Substitutions in a minibinder against a mycobacterial protein

The target is a carboxymuconolactone decarboxylase family protein from Mycobacterium sp., possibly one domain of it.

Target sequence: MAKIAFPNRGDVPADLAVILDQMPAMAPVEMLAHSPVLARQFLRLARAQFTTLDLTARNREILILSVAAHVHCEYEYEQHIPISQDAGVDATLREAIWTGKLASEELSSQEHGLIEFVRDVLLSHSVSEPTMAAIRSHFSAREIVEILQLIGVYWGFGRLCTVLDIEIETPDGFTSVSAVSNLSDS

Starting minibinder: GKRKERRARRIRRKAIRKLDKIVKKFERKIEKAKSKEELEKLFKKSEKKMKKVLKNYEKAMKKLGAKPNLTVLWILIPNFQLIYNDHLKENFKD

Predicted starting complex, target first:
């Protein structure tokens, strides 16, 4: 049970309420609707992350799973099982990231570098020069900035879930075309 | 198995690219809309195209026997509505 009440739909601005009704119910987004401005910005940022980055979808998902493991956010991890599968991250790698048992995995130097960078960023206020050198050898300046911004976004999302005890309700309960039909009812 | 999963991934990626293209085109076209009526016409035209993409996607996934994973698709649909709402509010204050 979440530590603060979810907003009543009637207290959410009507234009945002229509948007929330058009998507599958996602408890952290429902909670974000206490702050309509931040909920809207989160939705805009989510689009940018999935459609416009130079960072590959595979590396994005490795990053998100690594953050979820660090903050121990089951919601974030479970939500990204099907998304990471689509991005080419198999169950073996996902589970290795979740448990931290990466020594038995055959990781590329890029994947190893990314996972270590995410971990170091989350554990420390600075990153060692060897870790920086490794990340620069694999990623452009734009990708490194994207990585750092994504770490912050998914840390914030994960902490929202863990601090407020937001529970998983339907991690793969996405609906069909009916969500699109609601666009014409607004 | 693994072949079905790989094919499902390809179908989903294609649907996402099509939807993203529709949203981006809508986003560019509304910058030139001169009235609330023109904006609404553009919205309905793009909405129709998106519905067709989603219908074809759902049909293809059903035929394959794969779950329609809509996580990324749901991000694009709310954003399509946000773009319309923001533009309406910013440019046609009523």
């Amino acid at each position: 049970m979440a530590k603060i009440a979810f907003p009543n739909r009637g207290d959410v601005p009507a234009d945002l309420a229509v948007i929330l009704d058009q998507m599958p119910a996602m408890a952290p987004v429902e909670m974000l609707a206490h702050s309509p401005v931040l909920a809207r910005q989160f939705l805009r940022l989510a689009r940018a992350q999935f459609t416009t980055l130079d960072l590959t979808a595979r590396n994005r998902e490795i990053l998100i799973l690594s953050v979820a493991a660090h903050v121990h956010c089951e919601y974030e991890y479970e939500q990204h099982i099907p998304i990471s599968q689509d991005a080419g991250v198999d169950a073996t790698l996902r589970e290795a990231i979740w448990t931290g048992k990466l020594a038995s995995e055959e990781l590329s130097s890029q994947e190893h570098g990314l996972i270590e960078f995410v971990r170091d960023v989350l554990l420390s206020h600075s990153v060692s020069e060897p870790t920086m050198a490794a990340i620069r050898s694999h990623f452009s300046a734009r990708e490194i900035v994207e990585i750092l911004q994504l770490i912050g976004v998914y840390w914030g999302f994960g902490r929202l879930c863990t601090v407020l005890d937001i529970e998983i309700e339907t991690p793969d309960g996405f609906t069909s075309v009916s969500a699109v039909s609601n666009l014409s009812d607004s | 198995g693994k072949r079905k999963e790989r094919r499902a991934r390809r179908i989903r990626r294609k649907a996402i690219r099509k939807l993203d293209k529709i949203v981006k085109k809508f986003e560019r076209k509304i910058e030139k809309a001169k009235s609330k009526e023109e904006l609404e016409k553009l919205f309905k035209k793009s909405e129709k195209k998106m519905k067709k993409v989603l219908k074809n996607y759902e049909k293809a996934m059903k035929k394959l026997g794969a779950k329609p994973n809509l996580t990324v698709l749901w991000i694009l649909i709310p954003n399509f509505q946000l773009i319309y709402n923001d533009h309406l509010k910013e440019n046609f204050k009523d």

All structures and outcomes here are computed predictions, not laboratory measurements.

1. Q: The starting design is the first incumbent, or best so far. What follows from changing its glutamate 47 to threonine and proline 68 to methionine? A: Predicted stability is about the same, so the incumbent stays. Thr47, in the second helix, still meets target Leu183 but loses glutamate's hydrogen bond to the Ser184 backbone. In the loop, where proline had no steady contact, Met68 only grazes target Thr175.

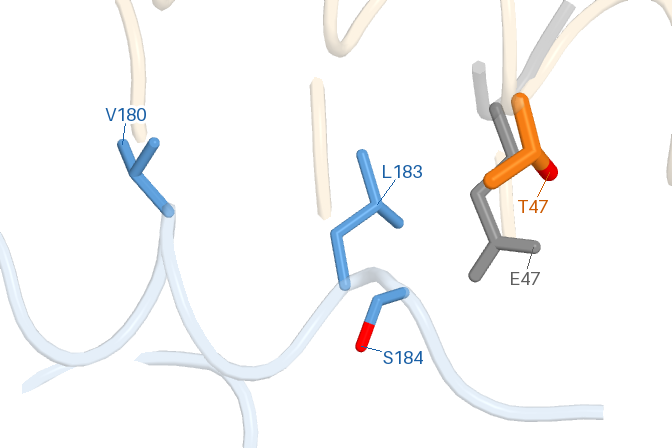
Glutamate 47 to threonine beside target Val180, Leu183 and Ser184, with the old side chain gray, the new one orange and the target's residues blue. Each close-up shows one of several predicted models, with close polar atoms joined by dashes; only those that persist from model to model count as bonds in the text.

2. Q: What does arginine 9 to glutamine do in the binder's first helix? A: It leaves predicted stability essentially unchanged and is not kept. Both side chains lie against target Asp86, and glutamine adds a hydrogen bond to the target's Gln85 backbone. The positive charge seems dispensable here.

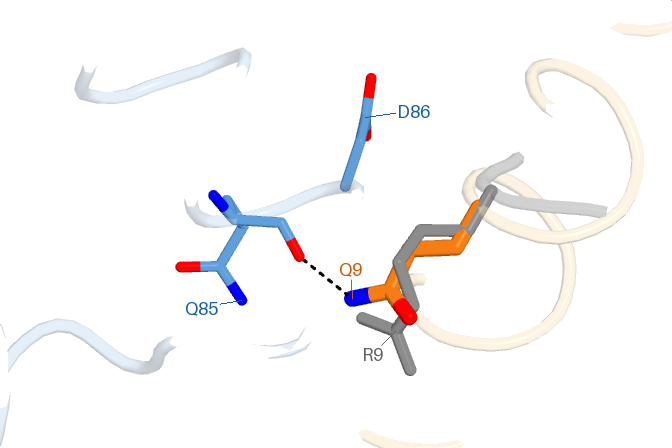
Arginine 9 to glutamine, with target Gln85 and Asp86.

3. Q: How does the binder fare with glutamate 47 to alanine and asparagine 79 to phenylalanine? A: The pair is predicted to destabilize the complex and is dropped. Ala47 retains only glancing contacts near target Leu183. In the third helix, Phe79 lies against target Arg44 and Arg47 but cannot make asparagine's hydrogen bond to the Leu43 backbone. The bulky ring may fit poorly, though neither substitution is tested alone.

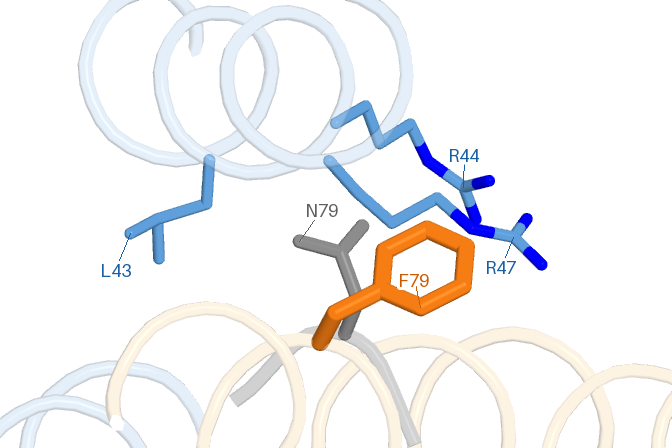
Asparagine 79 to phenylalanine, with target Leu43, Arg44 and Arg47.

4. Q: What happens with tryptophan 74 to serine, in the binder's third helix? A: No real change in stability is predicted, and the incumbent stands. Tryptophan spreads across target Met23, Pro24, Met26, Leu43 and Phe174, whereas serine reaches only Pro24. The contacts do not explain why this loss costs so little.

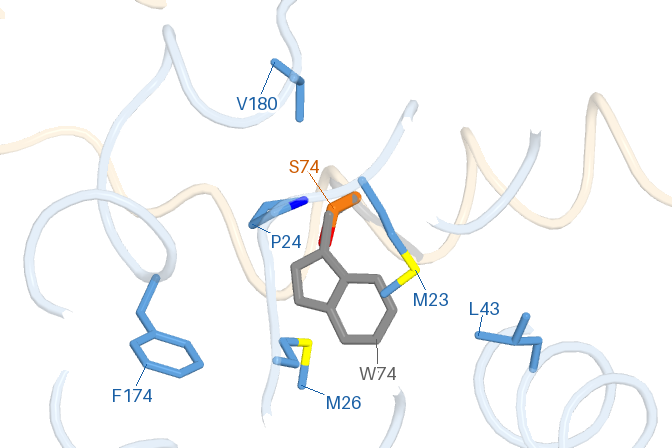
Tryptophan 74 to serine, with target Met23, Pro24, Met26, Leu43 and Phe174.

5. Q: What is the effect of aspartate 20 to glutamate with proline 78 to valine in the binder? A: Together they are predicted to stabilize the complex, giving a new incumbent. The longer Glu20, in the first helix, keeps its contact with target Thr51 and gains a salt bridge to Arg47. Val78 meets the same hydrophobic target residues as proline (Ile19, Met23 and Leu43) while restoring a backbone amide hydrogen to the third helix. Either could account for the gain.

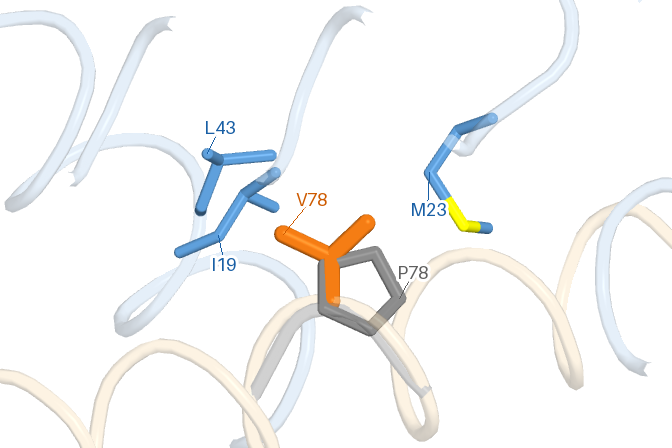
Proline 78 to valine, with target Ile19, Met23 and Leu43.

6. Q: How does the complex respond to arginine 12 to glutamine in the binder's first helix? A: Its predicted stability holds level, so the substitution is set aside. A salt bridge to target Asp86 becomes a hydrogen bond, suggesting that a neutral polar partner suffices at this position.

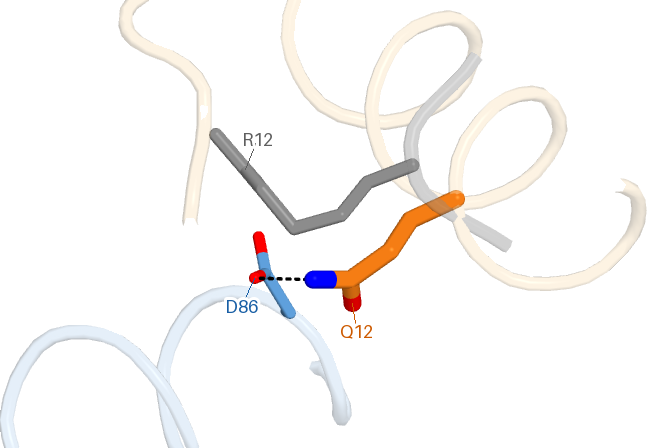
Arginine 12 to glutamine, with target Asp86.

7. Q: What comes of tryptophan 74 to glycine with asparagine 79 to valine in the binder? A: The prediction is about even with the incumbent, which remains. Gly74 has no lasting contact, again suggesting that the large ring is optional. Val79 gives up the hydrogen bond to the target's Leu43 backbone but nestles against Leu43, Arg44 and Arg47, so that bond appears replaceable.

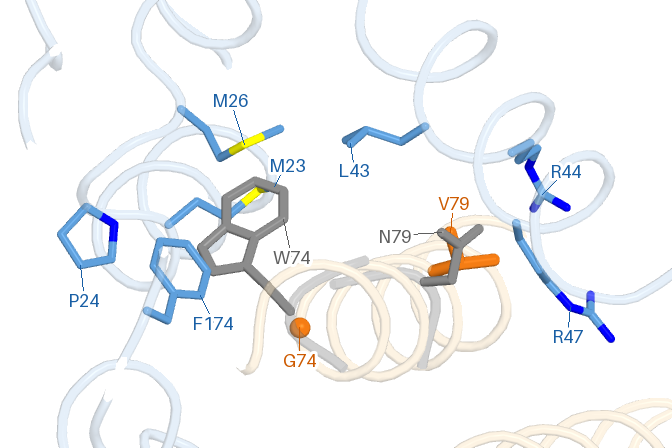
Tryptophan 74 to glycine and asparagine 79 to valine, with target Met23, Pro24, Leu43, Arg44, Arg47 and Phe174.

8. Q: What do arginine 12 to histidine and glutamine 81 to methionine do to the binder? A: They are predicted to stabilize the complex, and this design becomes the incumbent. His12 still touches target Asp86, without the salt bridge. In the third helix, Gln81 met target Ile19 and Leu183, while Met81 meets Ile19 and Gln22. A nonpolar chain plausibly suits Ile19 better than an amide, but the trial cannot apportion credit.

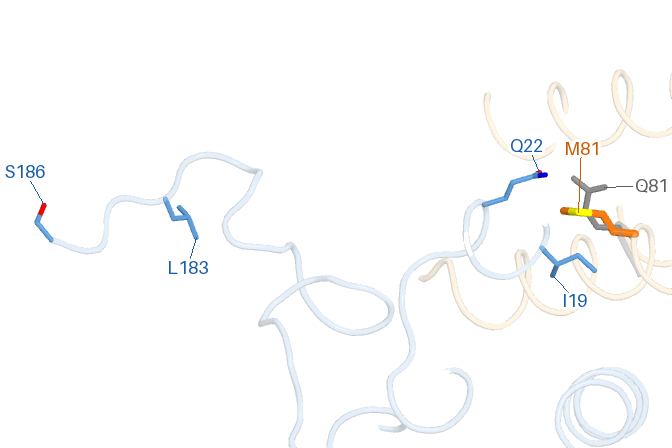
Glutamine 81 to methionine, with target Ile19, Gln22 and Leu183.

9. Q: What results from asparagine 79 to aspartate with methionine 81 to glutamine in the binder? A: This combination is predicted to destabilize the complex severely and is discarded. Asp79 forms salt bridges with target Arg44 and Arg47 but loses the hydrogen bond to the Leu43 backbone, and binder Glu20 loses its bridge to Arg47. Gln81 puts an amide back beside target Ile19. Shielding a carboxylate from water may cost more than the new bridges repay, although the reversion at 81 may contribute too.

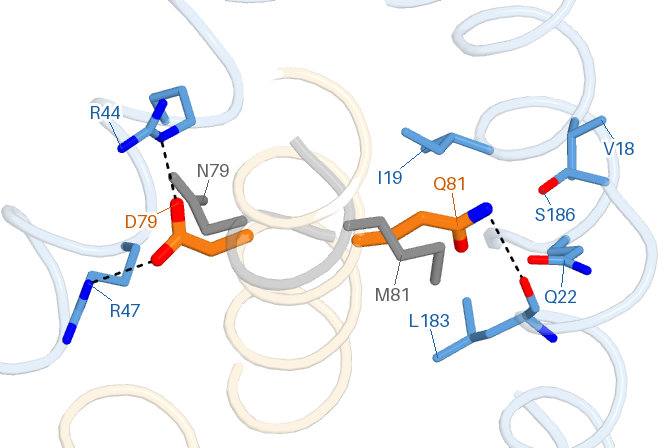
Methionine 81 to glutamine and asparagine 79 to aspartate, with target Ile19, Gln22, Arg44, Arg47 and Leu183.

10. Q: How does leucine 70 to phenylalanine fare at the start of the binder's third helix? A: It is predicted to be roughly neutral and is not adopted. Leucine just brushes target Phe174, while phenylalanine lies along Phe174 through Val177 and gains a backbone hydrogen bond with Phe174. Binder Asn69 meanwhile loses its hydrogen bond to target Asp86, perhaps offsetting the gain.

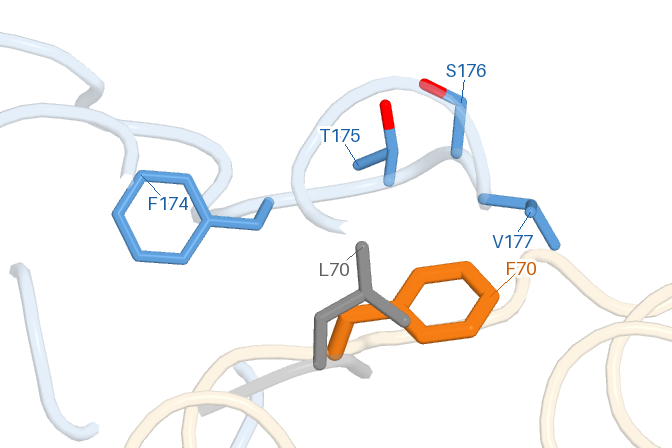
Leucine 70 to phenylalanine, with target Phe174, Thr175, Ser176 and Val177.

11. Q: And threonine 71 to leucine, at the next binder position? A: Stability is predicted to stay much the same, as does the incumbent. Threonine touches target Ile83, and leucine also reaches Met26 and Phe174. These hydrophobic neighbours evidently accept the larger side chain without rewarding it.

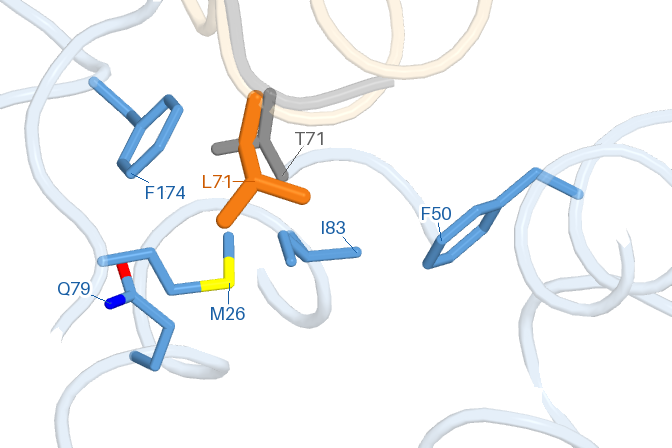
Threonine 71 to leucine, with target Met26, Ile83 and Phe174.

12. Q: What follows from asparagine 79 to arginine with aspartate 86 to glutamate in the binder's third helix? A: The two are predicted to destabilize the complex greatly and are rejected. The model cannot place the binder reliably, so the new contacts are unknown. Previously, Asn79 sat against target Arg47 and binder Asp86 formed a salt bridge with target Arg44. Repulsion between Arg79 and those arginines is plausible, but the effect of Glu86 cannot be separated.

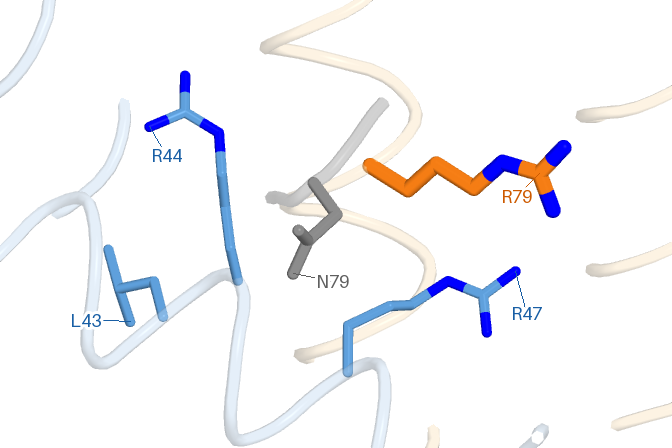
Asparagine 79 to arginine, with target Leu43, Arg44 and Arg47.

13. Q: What does leucine 76 to tyrosine do in the same binder helix? A: Tyrosine is predicted to destabilize the complex, so leucine stays. Both rest against target Arg47 and Thr51, and tyrosine even adds a hydrogen bond to Thr51. The contacts do not account for the loss, though the rigid ring may fit less comfortably.

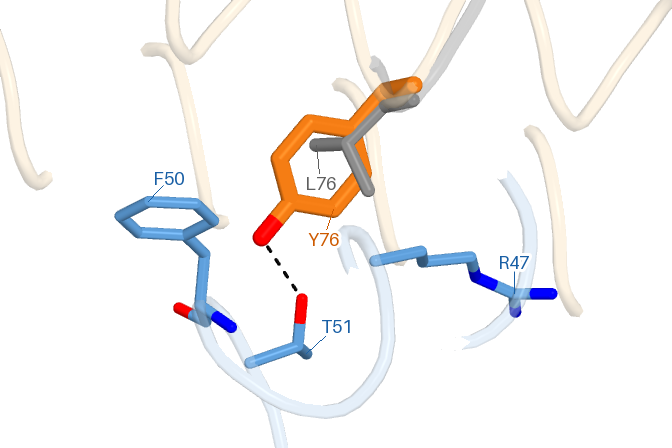
Leucine 76 to tyrosine, with target Arg47, Phe50 and Thr51.

14. Q: What is the effect of methionine 61 to arginine in the binder's second helix? A: The substitution is predicted to stabilize the complex and is carried forward into a new incumbent. Methionine had no persistent target contact, whereas arginine forms a salt bridge with target Asp86. That carboxylate lost its bridge to binder position 12 in trial 8, so supplying a new positive partner probably explains the gain.

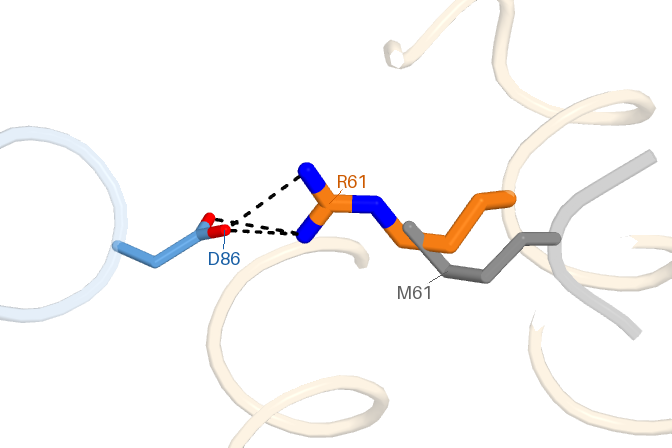
Methionine 61 to arginine, with target Asp86.

15. Q: How does the binder fare with glutamate 27 to lysine and glutamate 58 to lysine? A: Little change in stability is predicted, and the incumbent is retained. In the first helix, position 27 loses its salt bridge to target Arg47. In the second, position 58 loses a hydrogen bond to the target's Val177 backbone and only skims Val180. Neither interaction seems essential, perhaps because binder Glu20 still pairs with Arg47.

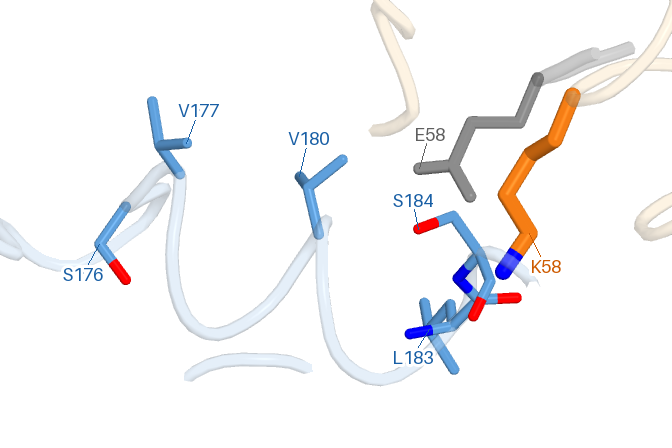
Glutamate 58 to lysine, with target Ser176, Val177 and Val180.

The best design is that of trial 14, carrying His12, Glu20, Arg61, Val78 and Met81. Its complex is predicted to be far more stable than the starting one, with a confidently modelled interface.

Final minibinder: GKRKERRARRIHRKAIRKLEKIVKKFERKIEKAKSKEELEKLFKKSEKKMKKVLKNYEKARKKLGAKPNLTVLWILIVNFMLIYNDHLKENFKD

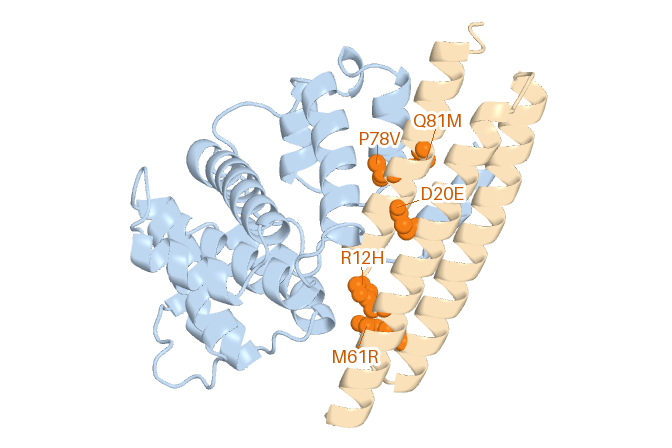
The whole final complex, with the target pale blue, the binder pale orange and side chains that differ from the start as orange spheres.

The predictions favor a binder whose third helix presents moderately sized nonpolar side chains. Val78, Met81 and Leu82 cover the target's patch around Ile19, Met23 and Leu43, while Val72, Ile75 and Leu76 line the stretch from target Ala46 to Thr51. Complementary charges flank them: Arg61 faces target Asp86, Glu20 faces target Arg47, and binder Asp86 faces target Arg44. Of the retained substitutions, only Arg61 is tested alone.

At binder position 79, the predictions favor a small, uncharged residue such as asparagine or valine. Designs with phenylalanine, aspartate or arginine there all fare worse, though each has a second substitution. Tyrosine at 76 is also best avoided. Positions 9, 12, 70, 71 and 74 tolerate change, and extra contacts or hydrogen bonds do not by themselves promise a more stable predicted complex.